The target is a NUDIX hydrolase from Candidatus Aenigmatarchaeota archaeon.

Target sequence: MLKRFELHSTVAIVAKHKGKYLLVKRANKPFKGYWAVPGGHIDPGESAYEAAVREAKEEVGNGLQLEKRPAFSFVHDVYIAHRHHCLVFMAKVKDRGKIRAGSDAARLGFFTINQMRRMNLTDYTLLIINKLLENKL

Starting minibinder sequence: DLEWYIENFMDQGYSRKQAVILARELLKVMKERGVKDPGELTAKDFVKVFEGAEEAWEKLEKQ

A model of the two together, with the target as the first chain:
């Protein structure tokens, strides 16, 4: 049963490398075929940071080093009647050669802002990128 | 870092009053868990934060 105020917590990972952002192409609904920052739901018993590390590893491999403190968070409406509270973790690319699309992502790549303007981004990815540009992060 | 959290919530569109209450609820839950960063909280902890803040907002509106 979906409630109007039900809150789901998620994480997103922003890795900027040489002026480009790491995105994965979604393989599954919703938004199959859209590009997004890596991320997903916080599993029961996980901390937000633990979830971010797990999602990064599952989706893009072992080449990232995540900041432990989230850079910011936000709430957005998803799937009609519930909300997502998304915590955004910045990451550094520590080993480019270990960055590989996981089984849950169709593809990955690094894109400039101009390239991203021409791509179908998920709504939460667009929110994240716009927030980073406003704060010059 | 109460001010930092207030500013972060206001950036998300909360009013100042809402942001102060939400930031205090966040810090309260962090203290209960003995942690220094929101990244150490679980999904259940964040539900507590937002539900606690929403209860406080509702009480202020009914006064």
């Amino acid at each position: 049963m979906l409630k109007r105020f039900e809150l789901h917590s998620t994480v997103a990972i922003v890795a900027k490398h040489k002026g480009k952002y790491l995105l994965v192409k979604r393989a599954n609904k919703p938004f199959k075929g859209y590009w997004a920052v890596p991320g997903g739901h916080i599993d029961p018993g996980e901390s937000a940071y633990e979830a971010a590390v797990r999602e990064a590893k599952e989706e893009v491999g072992n080449g990232l080093q995540l900041e432990k403190r989230p850079a910011f968070s936000f709430v957005h409406d998803v799937y009609i009647a519930h909300r997502h509270h998304c915590l955004v973790f910045m990451a550094k690319v520590k080993d480019r050669g270990k960055i590989r699309a996981g089984s849950d992502a169709a593809r990955l790549g690094f894109f400039t802002i101009n390239q991203m303007r021409r791509m179908n981004l998920t709504d939460y990815t667009l929110l994240i990128i716009n927030k980073l540009l406003e704060n010059k992060l | 870092d109460l001010e930092w959290y207030i500013e972060n919530f206001m950036d998300q569109g909360y009013s100042r009053k809402q942001a102060v209450i939400l930031a205090r609820e966040l810090l309260k839950v962090m203290k209960e868990r003995g942690v220094k960063d929101p990244g150490e909280l679980t999904a259940k902890d964040f539900v507590k934060v937002f539900e606690g803040a929403e209860e406080a907002w509702e009480k202020l509106e009914k006064q």

All structures and binding outcomes here come from computed models of the complex, not from measurements.

Is binding lower or higher with serine in place of Asp37 and aspartate in place of Glu54 in the starting binder? Higher, the prediction says. In the binder's loop, Asp37 forms a salt bridge with target Arg69, whereas Ser37 only grazes it. On the third helix, Asp54 keeps the salt bridge to target Arg83 and adds contact with target Arg4. Binder Asp1 loses its bridge to target Arg69, and binder Gln12 loses part of its hold on target Ser73, so the contacts do not readily explain the gain. This variant becomes the template, the design on which further mutations are made.

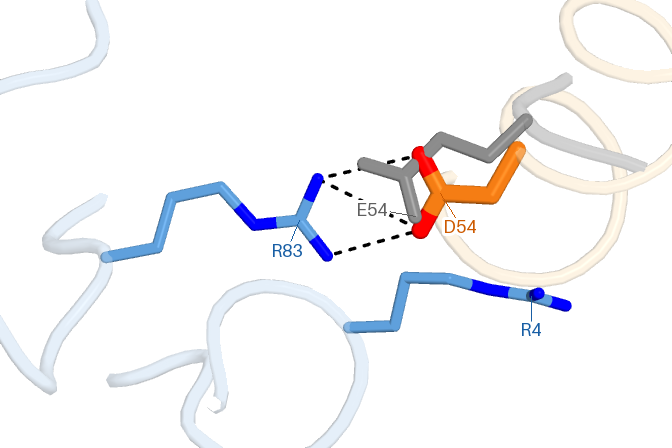
Aspartate in place of Glu54 beside target Arg4 and Arg83, with the old side chain gray, the new one orange and target residues blue. Throughout, dashed lines are the polar contacts of just the one model drawn; a bond that most other predictions lack is treated as absent in the text.

Would a variant with glutamine in place of Asn8 and isoleucine in place of Phe50 beat the template? Probably not; it is predicted to fall far short. In the template, Asn8 on the first helix brushes target Ala71 and Phe72, while Phe50 on the third rests against target Leu7, Val75 and His85. The variant cannot be placed reliably on the target. Losing the aromatic ring is the likelier cause, though neither mutation is tested alone.

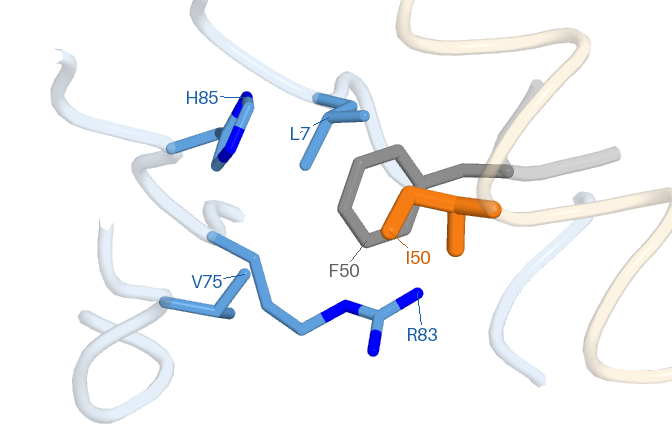
Isoleucine in place of Phe50, with target Leu7, Val75, Arg83 and His85.

Do serine in place of Phe46 and tyrosine in place of Phe50 affect binding? They seem to: predicted binding weakens sharply, and no dependable bound arrangement emerges. The template's Phe46, one helical turn from Phe50, lies against target His85 and Leu87. Serine removes that ring and tyrosine adds a hydroxyl to the other, either of which could be a poor match for a largely nonpolar surface.

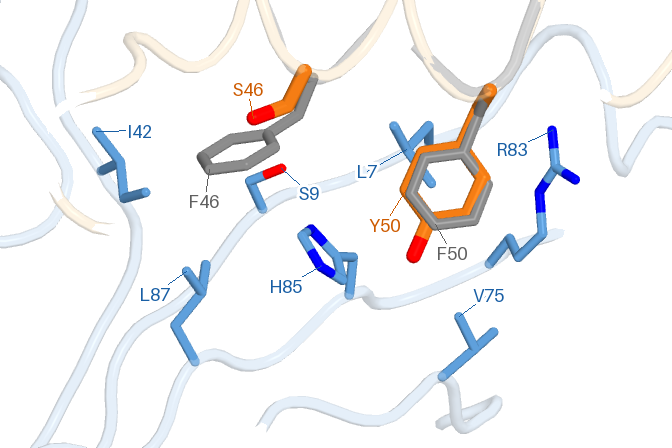
Serine in place of Phe46 and tyrosine in place of Phe50, laid onto the template's pose near target Leu7, Val75, His85 and Leu87.

Do tyrosine in place of Glu40 and serine in place of Asp54 leave affinity intact? No, predicted affinity drops steeply. Loop residue 40 stays at the fringe, near target Ser47. Ser54, however, gives up the salt bridge to target Arg83 and the contact with target Arg4, which also loses its bridge to binder Glu58. These arginines probably need acidic partners, and new contacts from binder Trp4 and Asp11 do not compensate.

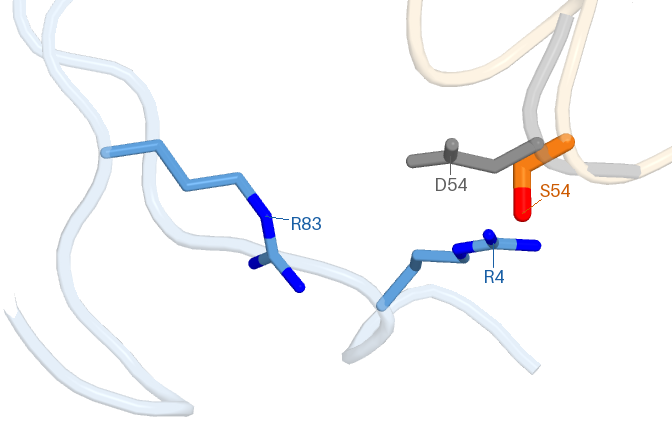
Serine in place of Asp54, with target Arg4 and Arg83.

Is binding lower or higher with aspartate in place of Pro38 and threonine in place of Ala43? Much lower, as modelled. Pro38 lightly meets target Ala48, Pro70 and Leu87, while Asp38 sets a charge against that leucine and may loosen the loop. On the third helix, residue 43 shifts from target Ile42 to Ser9. Binder Gly39 also loses its backbone hydrogen bond to target Ser47, suggesting a less well seated loop.

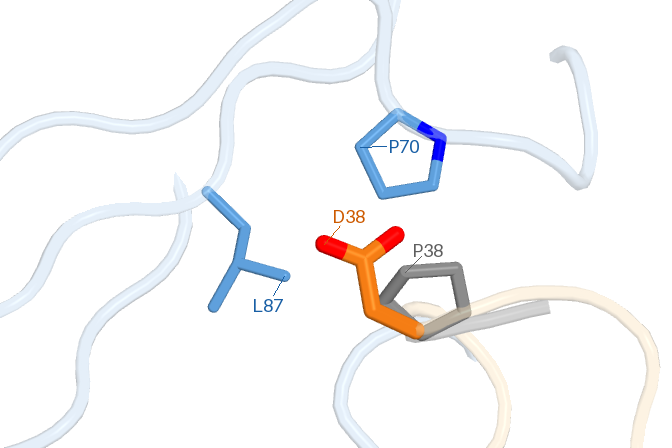
Aspartate in place of Pro38, with target Pro70 and Leu87.

If built, would a variant with glycine in place of Ser37 and aspartate in place of Gly39 outdo the template? Probably not; it is expected to bind more weakly. Gly37 loses the serine's light contacts. Asp39 keeps the backbone hydrogen bonds to target Ser47, Ala48 and Tyr49, and its side chain meets target Lys68, Pro70 and Phe89. More contact need not help: a carboxylate beside nonpolar rings may be costly, as may extra flexibility at binder position 37.

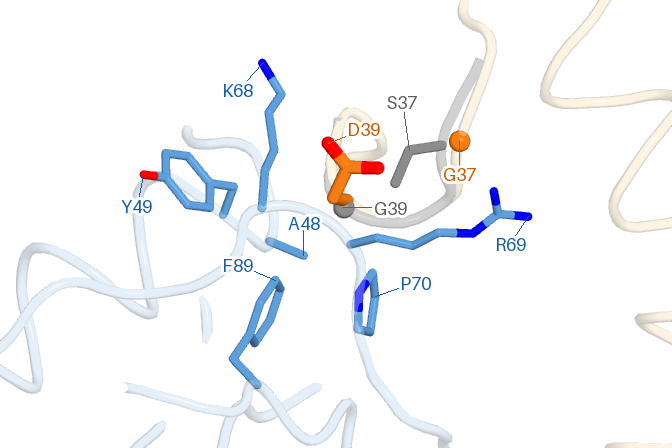
Glycine in place of Ser37 and aspartate in place of Gly39, with target Ala48, Tyr49, Lys68, Arg69, Pro70 and Phe89.

Do leucine in place of Asp11 and asparagine in place of Phe50 change binding? They appear to: computed binding is far weaker, with no trustworthy placement of the binder. The template's Asp11, on the first helix, only skims target Lys131, so suspicion again falls on binder position 50. A small polar amide would poorly replace a ring against target Leu7 and Val75.

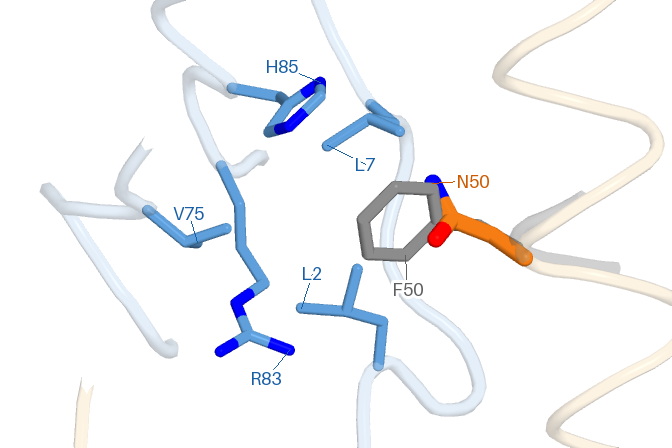
Asparagine in place of Phe50, with target Leu2, Leu7, Val75, Arg83 and His85.

Is affinity unchanged with serine in place of Gln12 and glutamate in place of Lys31? No, predicted affinity actually increases. On the first helix, Gln12 hydrogen-bonds to the backbone of target Ser73 and leans on target Phe74; Ser12 instead nestles against target Val75 and bonds to its backbone. Binder Asn8 now hydrogen-bonds to target Ser73, and binder Asp11 forms a salt bridge with target Lys131. Residue 31, on the second helix, has no lasting contact either way, so a closer fit around the serine is plausible, though its effect is not isolated. Both mutations join the template.

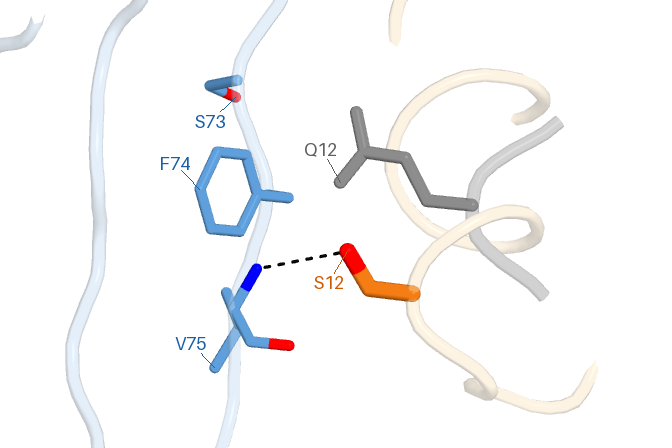
Serine in place of Gln12, with target Ser73, Phe74 and Val75.

Is binding lower or higher with glutamate in place of Arg24 and aspartate in place of Glu55? Neither; it is predicted to be essentially the same. Residue 24, on the second helix, stays off the interface. Asp55, on the third, gains a salt bridge to target Arg4 that Glu55 lacks. It may add little because the template's Glu58 already pairs with that arginine. Neither mutation is kept.

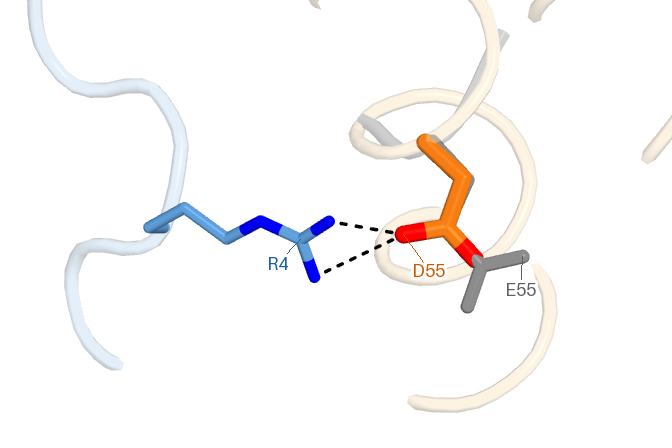
Aspartate in place of Glu55, with target Arg4.

Would valine in place of Ile21, together with aspartate in place of Glu55, beat the template? Probably not; the prediction has them even. Neither side chain at second-helix position 21 engages the target steadily. Asp55 again bridges to target Arg4 without evident benefit, and the template stands.

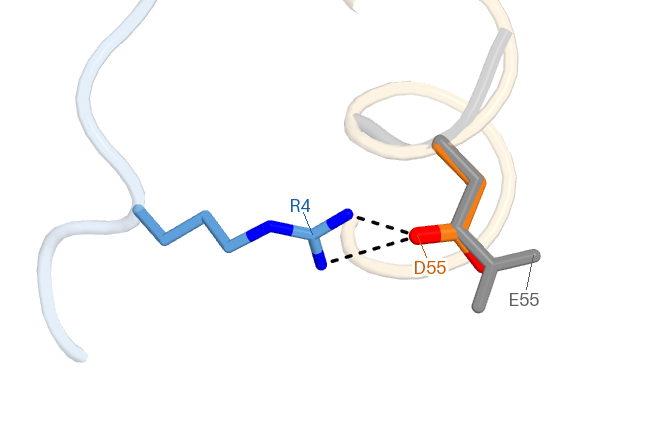
Target Arg4 and the binder's aspartate in place of Glu55.

Do aspartate in place of Lys36 and aspartate in place of Glu55 affect binding? They don't appear to in the prediction. Loop residue 36 keeps its backbone hydrogen bond to target Arg69 and, with its charge reversed, adds a salt bridge there. Asp55 pairs with target Arg4 as before. Surface salt bridges often barely repay the water they displace, which may apply here. The template is unchanged.

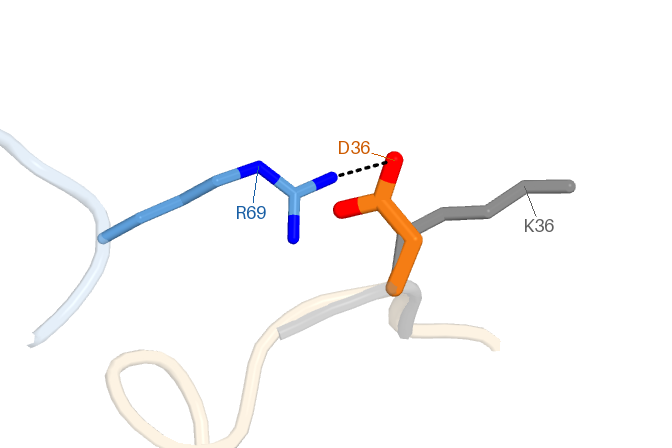
Aspartate in place of Lys36, with target Arg69.

Do tryptophan in place of Asp11 and phenylalanine in place of Leu41 leave affinity intact? No, modelled affinity drops. Trp11 trades the salt bridge with target Lys131 for packing against target Phe72, Lys131 and Asn135. Phe41 retains the loop's backbone bond to target Ala48, but binder Gly39, Thr42 and Ala43 lose their respective interactions with target Ser47, Glu46 and Ile42. Added bulk may be displacing the loop.

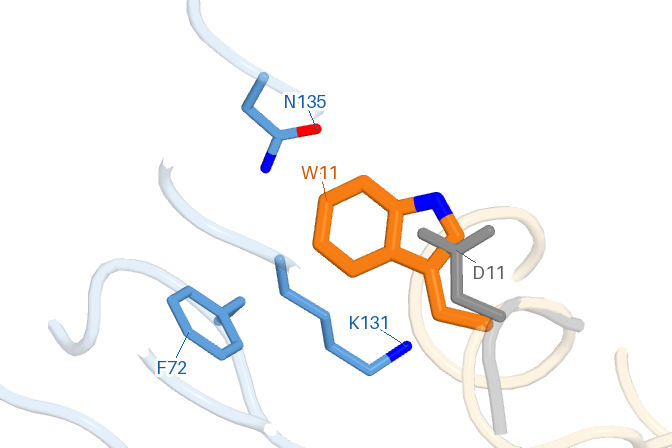
Tryptophan in place of Asp11, with target Phe72, Lys131 and Asn135.

Is binding lower or higher with phenylalanine in place of Trp4 and glutamate in place of Arg24? Neither; the computed result is about the same. On the first helix, Trp4 rests on target Ala71, while the smaller Phe4 only brushes target Ala71 and Phe72. Binder Asn8 exchanges some hydrogen bonding with target Ser73 for contact with target Phe72, and binder residue 24 remains uninvolved. The larger ring seems dispensable, but the template retains it.

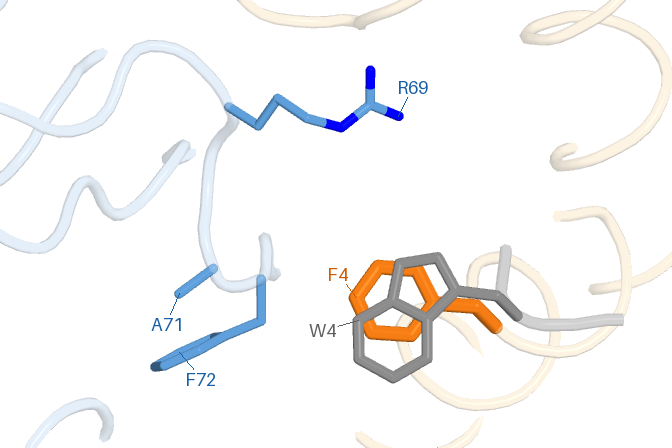
Phenylalanine in place of Trp4, with target Arg69, Ala71 and Phe72.

Would a variant with tyrosine in place of Leu22 and aspartate in place of Lys36 bind better than the template? Probably not; they are expected to be level. Tyr22 just reaches target Arg83 from the second helix, where leucine has no regular contact. Asp36 keeps the backbone bond to target Arg69, this time without a salt bridge, suggesting that the backbone matters more than the charge here. Neither mutation is carried forward.

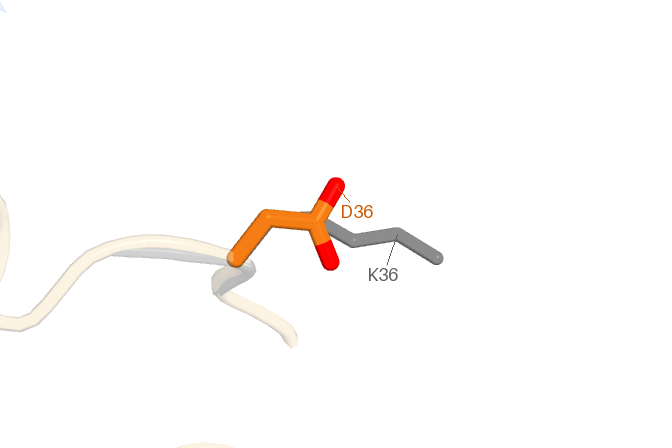
Aspartate in place of Lys36, with no target residue close enough to be drawn.

Do methionine in place of Ser12 and threonine in place of Ser37 alter binding? They seem to: predicted binding weakens greatly. Met12 spreads over target Ser73, Phe74 and Val75 but loses the serine's hydrogen bond to the target backbone. Thr37 presses on target Arg69, which serine only grazes. Binder Tyr14, Phe50 and Glu58 lose their respective interactions with target Val75, Arg83 and Arg4, so the larger side chains may shift the whole binder.

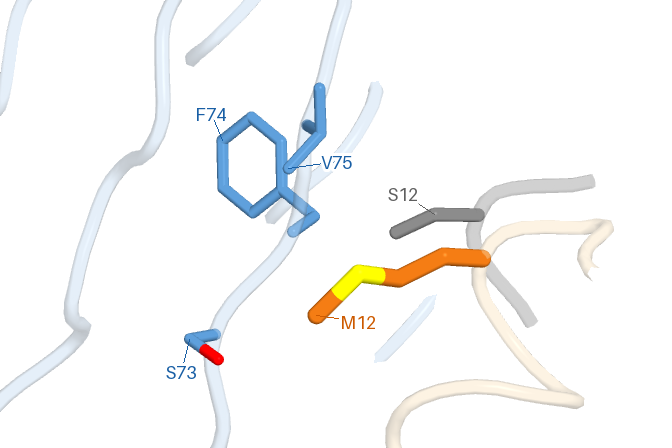
Methionine in place of Ser12, with target Ser73, Phe74 and Val75.

Does affinity stay intact with threonine in place of Ser37 and serine in place of Phe46? No, it is predicted to fall a long way. Phe46 fits against target Ile42, His85 and Leu87, whereas Ser46 makes only glancing contact with target Leu7, Ser9 and His85. Thr37 again leans on target Arg69, binder Gly39 loses its bond to target Ser47, and binder Glu58 switches from target Arg4 to Lys3. Lost hydrophobic packing is a likely cause, although the threonine may contribute.

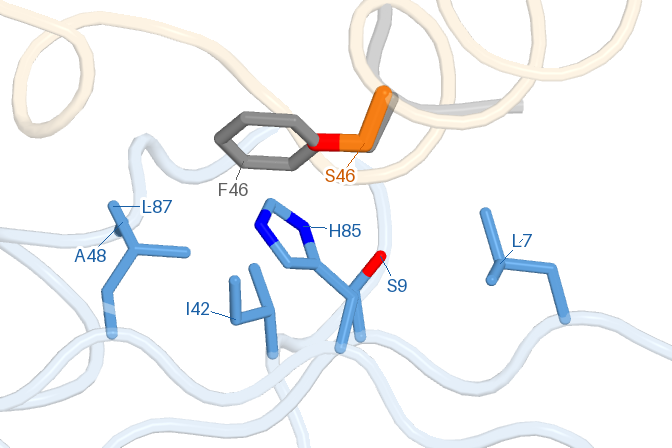
Serine in place of Phe46, with target Leu7, Ser9, Ile42, Ala48, His85 and Leu87.

Is binding lower or higher with tyrosine in place of Leu41 and methionine in place of Ala43? Far lower, by prediction. Tyr41 keeps the backbone bond to target Ala48, but Met43 lies against target Leu7 and Ser9 instead of Ile42. Binder Gly39 loses its bond to target Ser47, and binder Thr42 parts from target Glu46. This stretch appears to have little room for larger residues.

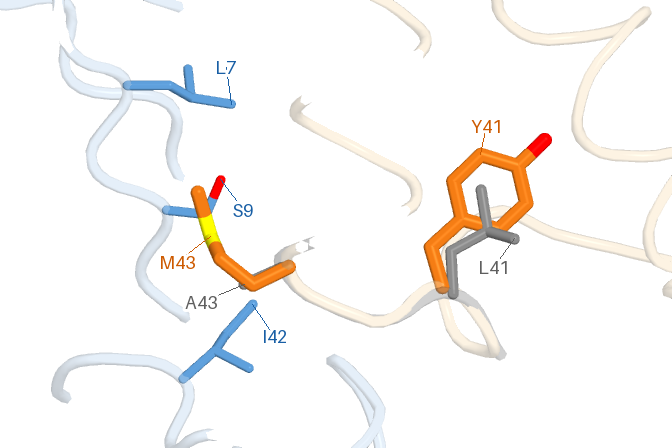
Methionine in place of Ala43 and tyrosine in place of Leu41, with target Leu7, Ser9 and Ile42.

The best design overall is the template carrying serine in place of Gln12, glutamate in place of Lys31, serine in place of Asp37 and aspartate in place of Glu54. It is predicted to bind far better than the starting binder, and its interface is modelled with confidence.

Final sequence: DLEWYIENFMDSGYSRKQAVILARELLKVMEERGVKSPGELTAKDFVKVFEGADEAWEKLEKQ

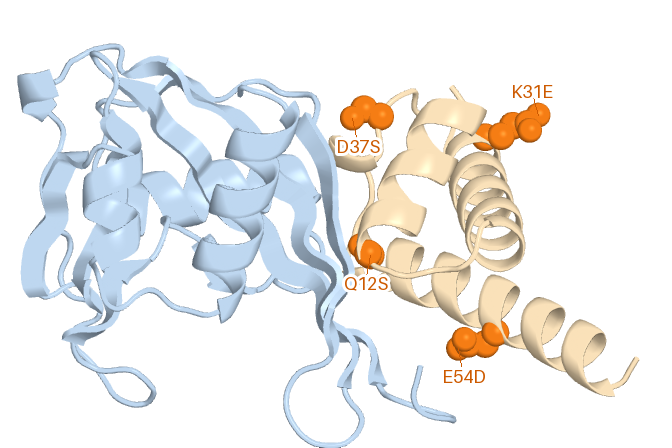
The final complex, with the target pale blue, the binder pale orange and the side chains that differ from the start as orange spheres.

Against this target, the predictions favor phenylalanines at binder positions 46 and 50, covering the surface formed by target Leu7, Ile42, Val75, His85 and Leu87. Every variant replacing either fares far worse, though always with a second mutation present. Beside the rings, acidic residues at binder positions 54 and 58 are favored as partners for target Arg83 and Arg4.

On the first helix, the preferred arrangement is polar. Binder Asn8 and a small Ser12 hydrogen-bond to the target strand at Ser73 and Val75, and binder Asp11 pairs with target Lys131. Either tryptophan or phenylalanine serves at binder position 4.

The binder's loop holds on mainly through its backbone, with Gly39 and Leu41 bonding to the target stretch from Ser47 to Tyr49. The predictions favor keeping both, along with binder Ser37, Pro38 and Ala43. They argue against extra bulk at binder positions 12, 37, 41 and 43 and against aspartate at 38 or 39, again on the evidence of paired mutations, and they show no clear reward for additional salt bridges from binder positions 36 and 55.